The site on this DUF6075 family protein from Halalkalibacter alkalisediminis poses a mixed chemical problem. Lysines, glutamates and an asparagine-rich loop lie beside aromatic side chains, so a binder must replace the water around polar groups while also fitting against nonpolar ones. All structures and binding effects here are computed, with none measured.

Target sequence: MFLSYEHEKAFFSIREEAAGKYKNNKEYMSVAFLMAGNEELKQKMKPYFDMDEGFFKSALMFEKEDFSTSLQVMAKLAVHLFNNNETVDPLDLIGYLDEDNFELALQVIKFRKYGLDQGYTAKDGNMMIR

Starting nanobody, the initial parent sequence: QVQLQESGGGSVQAGGSLTLSCAASGYNFRNAGMGWFRQAPGKENEGVAAINGKTGSATYADSVKGRFTISRDNAKDTVYLRMNSLKPEDTAIYYCASEGGSTLRPEAWAYWGQGTQVTVSS

Predicted structure:
Amino acid sequence: MFLSYEHEKAFFSIREEAAGKYKNNKEYMSVAFLMAGNEELKQKMKPYFDMDEGFFKSALMFEKEDFSTSLQVMAKLAVHLFNNNETVDPLDLIGYLDEDNFELALQVIKFRKYGLDQGYTAKDGNMMIR
Amino acid sequence: QVQLQESGGGSVQAGGSLTLSCAASGYNFRNAGMGWFRQAPGKENEGVAAINGKTGSATYADSVKGRFTISRDNAKDTVYLRMNSLKPEDTAIYYCASEGGSTLRPEAWAYWGQGTQVTVSS
Repeated sequence: MFLSYEHEKAFFSIREEAAGKYKNNKEYMSVAFLMAGNEELKQKMKPYFDMDEGFFKSALMFEKEDFSTSLQVMAKLAVHLFNNNETVDPLDLIGYLDEDNFELALQVIKFRKYGLDQGYTAKDGNMMIR
Repeated sequence: QVQLQESGGGSVQAGGSLTLSCAASGYNFRNAGMGWFRQAPGKENEGVAAINGKTGSATYADSVKGRFTISRDNAKDTVYLRMNSLKPEDTAIYYCASEGGSTLRPEAWAYWGQGTQVTVSS
């Protein structure tokens, strides 16, 4: 479930930028889901995540970007859900994330499992993907 | 500029062995996922093996499990594919790739080598 109308709106805006073959791919859309829910995370990750070509330069990203501890946990979660090139300790989710980021982490894990289900409804009654 | 250079390809009889090498430069290779892909004539590029940059865990296509082994040597910035019990259907151009993690989906990999030919004759 999207966290808010703003989260859902941002997600579909990011999805629209993706090549068509990635718009329903759970690996790519999980990263989009996370970026849509946290603007600072989006700004730091987007230069390394190419949804036209389809790659995520995650090792370069961690070498070049200065993440706070909480954002590093979220970035590792994104990479983990995308291609497993990072690992995430559940106790780090519990220990380092504030309430909003913790809820975002829980929902992206659920999103990664089920994908963009046509049964999704926006919290504010926005259009469902059918 | 990232460069990946494969070597070790060639011709071998069915049942034989080859080891491919991929030397990486221009990149901090230590935490990047590395993989091997192959393309036979008239077929799509397919993932063969990947080695996770963080854990070192390997992922293999079902068609090569038990026969191929991926490994890496971070001191030499090199990844290897040891291929045993080769079959004619293993004939392909083999490509090294980087920044793809554990996935065998070719589109998820940012950097690619130029390829090395492996030919397995019956």

Numbering runs sequentially along each chain and follows no antibody scheme. All substitutions are in the nanobody, and target residues are identified as such.

## Design 1: positions 32 and 55

With serine in place of Ala32 and leucine in place of Thr55, the design ranks about level with the parent sequence. Position 32 in CDR1 still only grazes target Ala59 and Asn85, while position 55 in CDR2 loses a faint contact with target Thr87. Both seem peripheral, and neither substitution is kept.

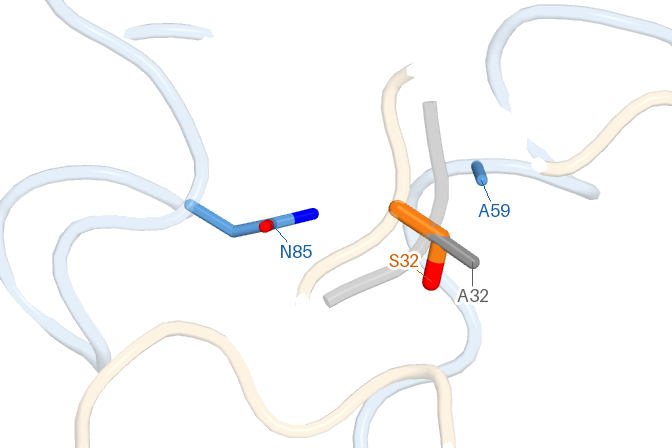
Serine in place of Ala32 near target Ala59 and Asn85, with the old side chain gray, the new orange and the target blue. Only one of the repeated predictions is pictured each time, with dashes for its possible hydrogen bonds; only those that persist from model to model count as bonds in the text.

## Design 2: positions 99 and 100

Tyrosine in place of Glu99 and leucine in place of Gly100 give far worse predicted binding, with no reliable pose. In the parent's CDR3, Glu99 lies against target Lys57 and Ala59 and hydrogen-bonds to the backbone of target Ser58, Ala59 and Leu60. Gly100 bonds through its backbone to target Asn83. Either substitution could disrupt this arrangement.

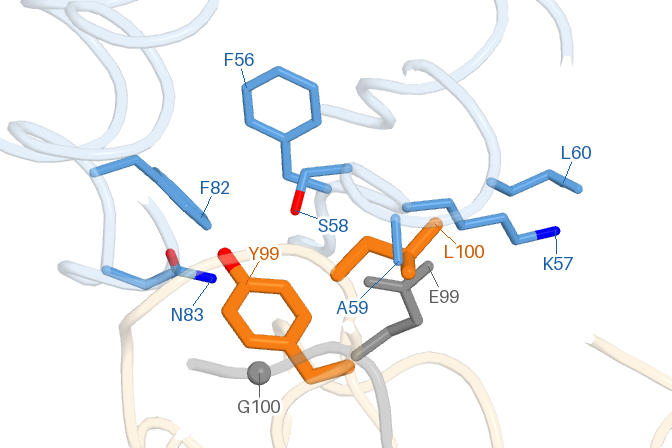
Tyr99 and Leu100 overlaid on the parent's pose, near target Lys57 to Leu60 and Asn83.

## Design 3: positions 31 and 105

Tyrosine in place of Asn31, with proline in place of Arg105, leaves the ranking essentially unchanged. Position 31 loses its backbone hydrogen bond to target Asn85, and position 105 its salt bridge to target Glu27. Other backbone bonds go too, but new CDR1 contacts with target Ala59 and Glu63 may compensate. The parent sequence stays.

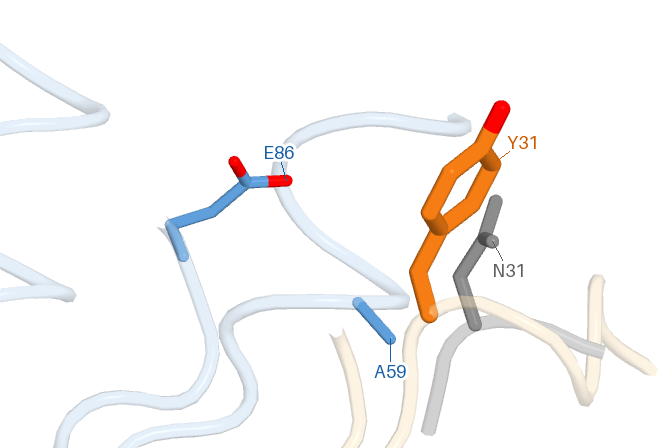
Tyrosine in place of Asn31, with target Ala59 and Glu86.

## Design 4: positions 52 and 99

The design with aspartate in place of Asn52 and valine in place of Glu99 ranks far lower, and its placement is uncertain. Asn52 in CDR2 hydrogen-bonds to the backbone of target Asn84, where aspartate could not act as a donor. Valine cannot make Glu99's hydrogen bonds. Either loss might matter.

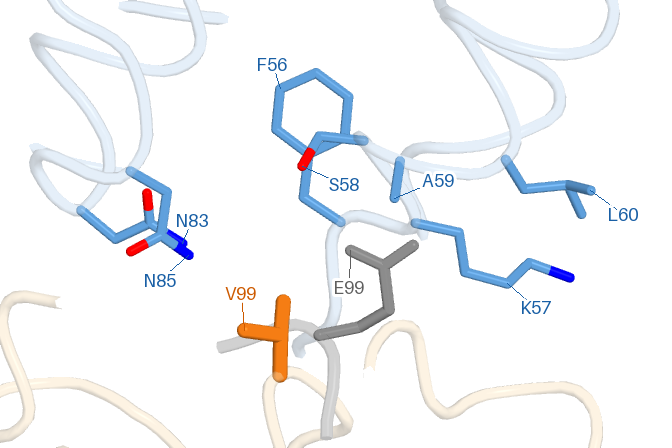
Valine in place of Glu99, with target Lys57 to Leu60.

## Design 5: positions 31 and 105

Predicted binding is much worse with glutamate in place of Asn31 and leucine in place of Arg105, and no dependable pose emerges. Design 3 tolerates losing both original side chains, so the replacements are the likelier trouble. Glu31 might, for example, be repelled by target Glu86.

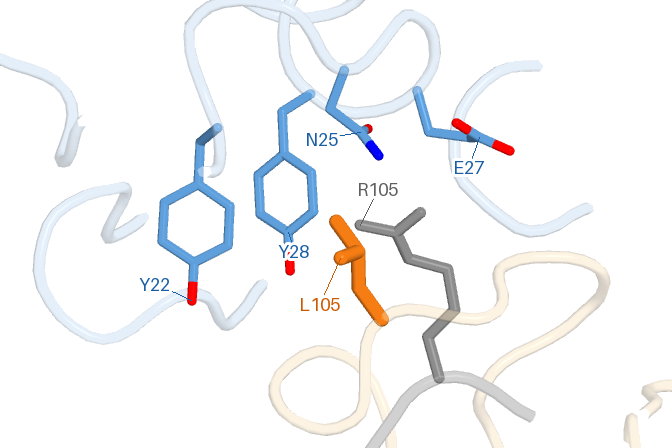
Leucine in place of Arg105, with target Tyr22, Glu27 and Tyr28.

## Design 6: positions 32 and 108

Tryptophan in place of Ala32 and threonine in place of Ala108 rank far below the parent, without a trustworthy pose. Both alanines touch the target lightly, Ala108 in CDR3 near target Tyr28, Gly54 and Phe55. There may be little room for larger groups.

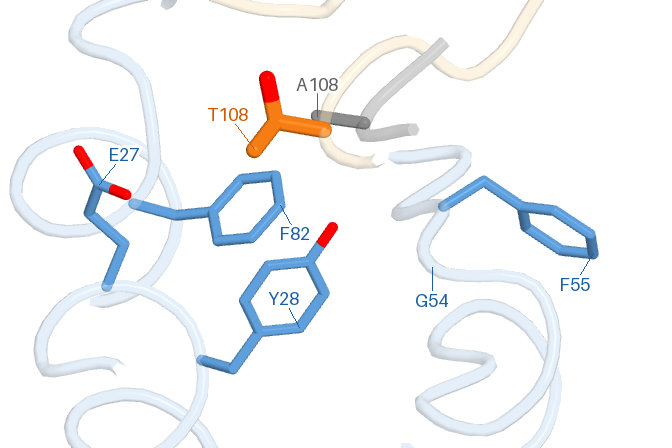
Threonine in place of Ala108, with target Tyr28, Gly54 and Phe55.

## Design 7: positions 99 and 105

With glycine in place of Glu99 and leucine in place of Arg105, the nanobody is predicted to bind far worse and cannot be placed confidently. This removes both the carboxylate that meets the target backbone and the arginine that pairs with target Glu27, so their contributions cannot be separated.

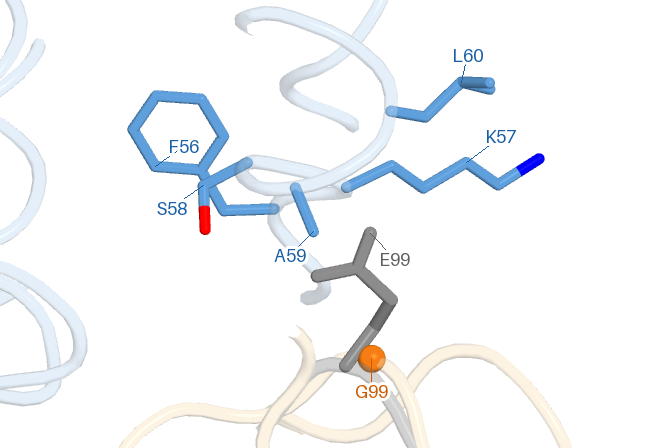
Gly99 overlaid on the parent's pose, near target Lys57 to Leu60.

## Design 8: position 99

Tryptophan in place of Glu99, on its own, ranks far lower and yields no reliable pose. Target Ser58 to Leu60 begin a helix, where exposed backbone NH groups and a partial positive charge suit a carboxylate. Losing that match probably explains the result, although tryptophan's bulk may contribute.

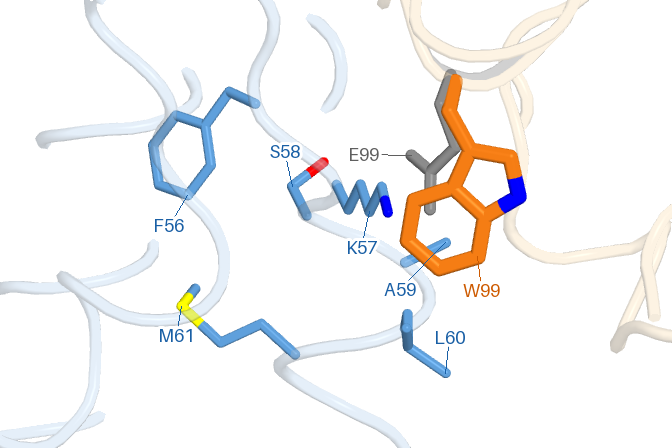
Trp99 overlaid on the parent's pose, near target Lys57 to Leu60.

## Design 9: positions 100 and 101

Proline in place of Gly100 and serine in place of Gly101 make predicted binding much worse, leaving the pose unresolved. These CDR3 glycines run past target Asn83, with Gly100 hydrogen-bonded to it. Proline has no backbone NH, and both substitutions restrict conformations the loop may need.

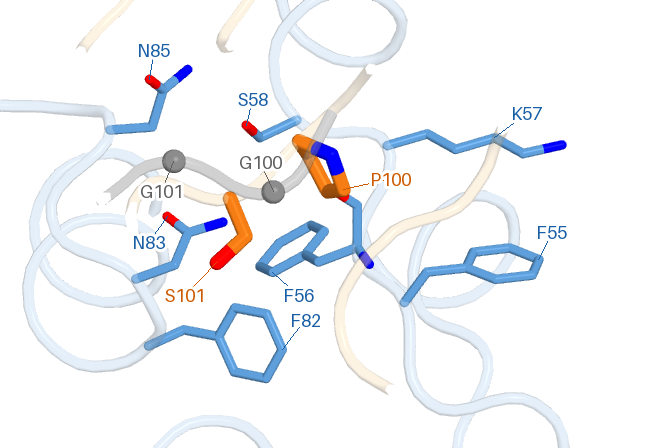
Pro100 and Ser101 overlaid on the parent's pose, near target Phe56, Asn83 and Asn85.

## Design 10: positions 101 and 110

The ranking is far lower with leucine in place of Gly101 and phenylalanine in place of Ala110, and the pose is uncertain. Gly101 skims target Asn83 and Asn85, while Ala110 already rests against target Phe55 and Lys57. Crowding at either spot is plausible.

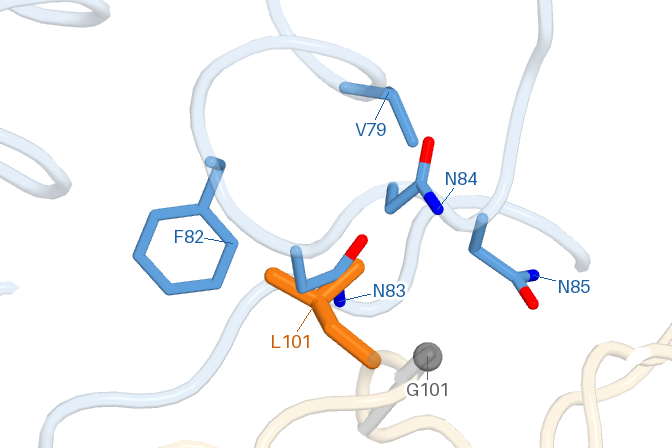
Leu101 overlaid on the parent's pose, near target Phe82, Asn83 and Asn85.

## Design 11: positions 99 and 109

Leucine in place of Glu99, with phenylalanine in place of Trp109, is predicted to bind far worse and has no convincing placement. Leucine approximates glutamate's size but cannot hydrogen-bond to the target helix. Trp109 only brushes target Phe55, though it might support CDR3 from within.

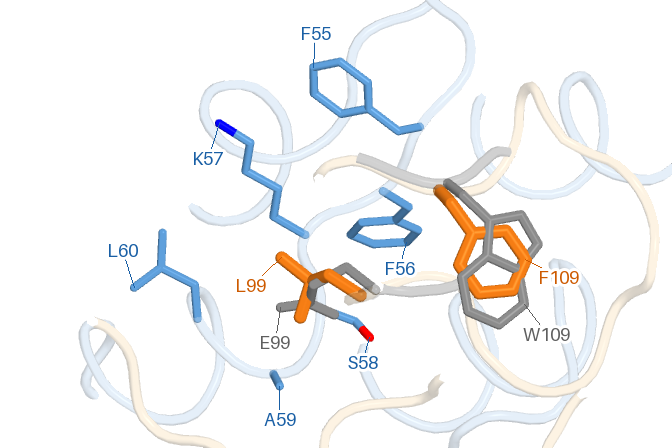
Leu99 and Phe109 overlaid on the parent's pose, near target Phe55 to Leu60.

## Design 12: positions 54 and 105

Arginine in place of Lys54 and aspartate in place of Arg105 rank higher, and this becomes the parent sequence. Lys54 in CDR2 lies against target Glu86, but close to the like charge of target Lys76. Arg54 hydrogen-bonds to the side chain and backbone of target Asn84 and stretches along target Asn85 to Thr87. Its broad guanidinium plausibly suits this polar loop, though neither substitution is tested alone.

Asp105 gives up the salt bridge to target Glu27 and finds no stable partner. Elsewhere, Tyr27 settles against target Ala59, while Gly33, Gly100 and Ser102 lose backbone hydrogen bonds.

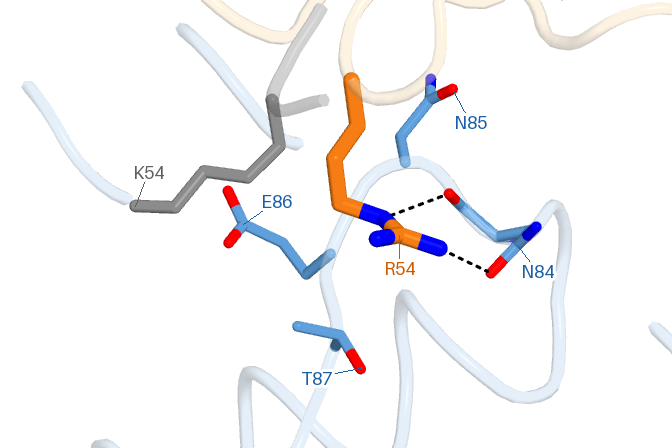
Arginine in place of Lys54, with target Asn84 to Thr87.

## Design 13: position 27

Glutamine in place of Tyr27 ranks far below the new parent, with no dependable pose. This CDR1 ring covers target Ala59, Leu60 and Glu63, and a flexible amide probably cannot replace its broad packing surface.

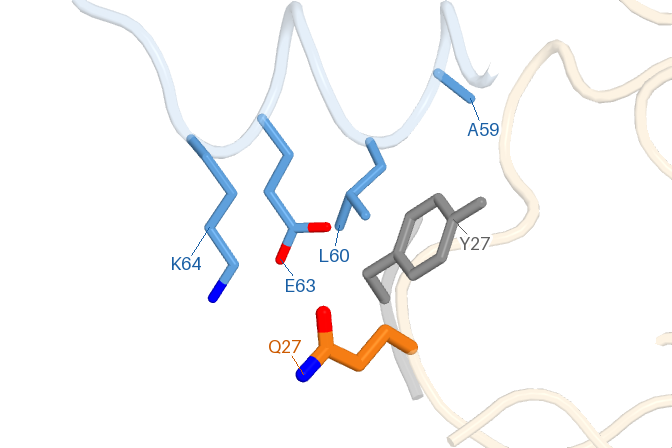
Glutamine in place of Tyr27, with target Ala59, Leu60 and Glu63.

## Design 14: positions 27 and 101

Phenylalanine in place of Tyr27 and aspartate in place of Gly101 give much worse predicted binding and an uncertain pose. The ring survives, so suspicion falls on the missing hydroxyl or on a charged side chain beside target Asn83. The contacts do not settle which.

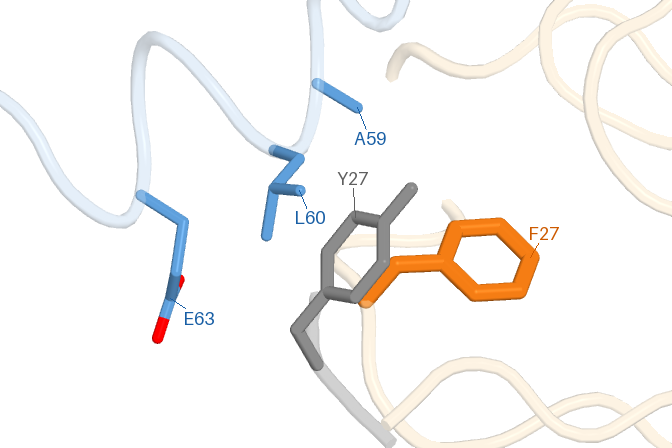
Phe27 overlaid on the parent's pose, near target Ala59, Leu60 and Glu63.

## Design 15: positions 53 and 103

With alanine in place of Gly53 and glycine in place of Thr103, the design is predicted to bind better, and both substitutions carry forward. The parent's Gly53 hardly meets target Asn85, whereas Ala53 packs against it and hydrogen-bonds to it through the backbone. Position 103 has no persistent target contact either way, so any effect there is probably on CDR3's shape. Ala108 also closes onto target Gly54, while Asn31 loses a hydrogen bond to target Glu86.

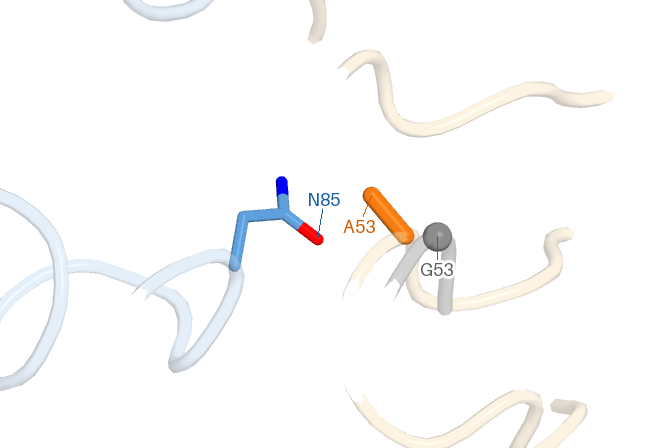
Alanine in place of Gly53, with target Asn85.

## Design 16: positions 99 and 102

Arginine in place of Glu99 and glutamate in place of Ser102 rank far lower, without a credible pose. Arginine brings positive charge to the start of the target helix. Ser102 now hydrogen-bonds to target Glu27, which a glutamate would be expected to repel. Both look like charge mismatches.

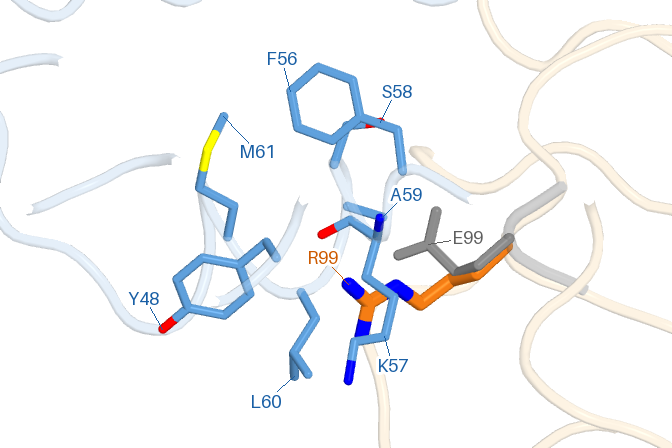
Arg99 overlaid on the parent's pose, near target Lys57 to Leu60.

## Design 17: position 102

Threonine in place of Ser102 ranks higher and is kept. It preserves the hydrogen bond and packing with target Glu27 and adds packing against target Tyr28 and Phe82, presumably through its extra methyl group. Gly100 also gains a backbone hydrogen bond with target Phe56.

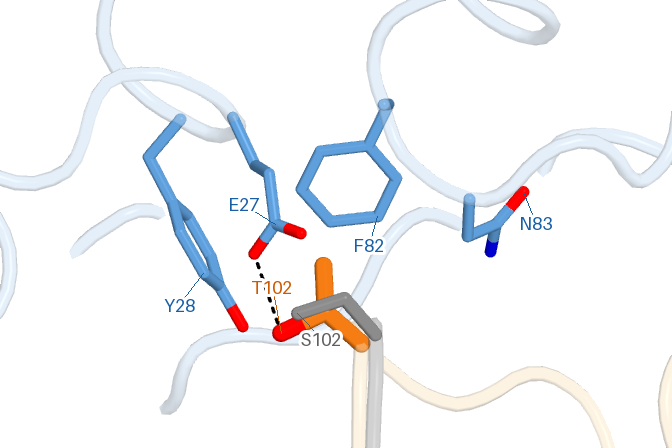
Threonine in place of Ser102, with target Glu27, Tyr28 and Phe82.

## What the predictions favor

Design 17 is the best overall, ranking far above the start with a confidently modelled interface. It carries Ala53, Arg54, Thr102, Gly103 and Asp105.

Final sequence: QVQLQESGGGSVQAGGSLTLSCAASGYNFRNAGMGWFRQAPGKENEGVAAINARTGSATYADSVKGRFTISRDNAKDTVYLRMNSLKPEDTAIYYCASEGGTGLDPEAWAYWGQGTQVTVSS

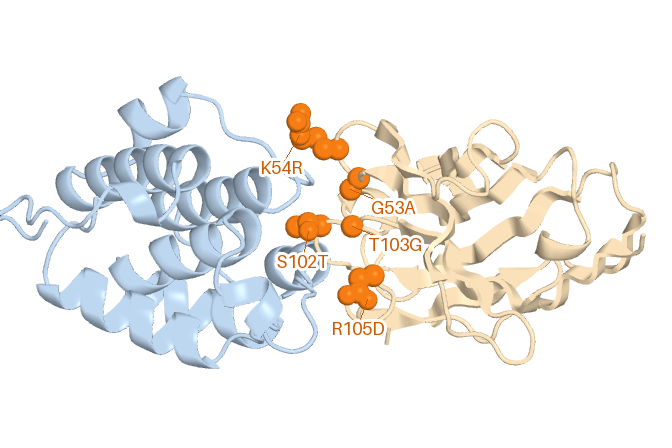
The final complex, with the target pale blue, the nanobody pale orange and the changed side chains as orange spheres.

The predictions favor glutamate at nanobody position 99, facing the backbone of target Ser58 to Leu60; every design that replaces it ranks far lower. They also favor tyrosine at 27, although its packing is no longer prominent in the final model, and threonine at 102, offering a hydroxyl to target Glu27 and a methyl to the neighboring rings.

With less certainty, since these positions change only in pairs, they favor Asn52, Ala53 and Arg54 along the target's asparagine loop, glycines at 100 and 101, and alanines at 108 and 110. Position 105 need not be positive: in the final model, Asp105 and Glu107 both form salt bridges with target Lys21. The things to avoid appear to be losing the carboxylate at 99, adding bulk where CDR3 lies close to the target, and placing acids beside the target's glutamates.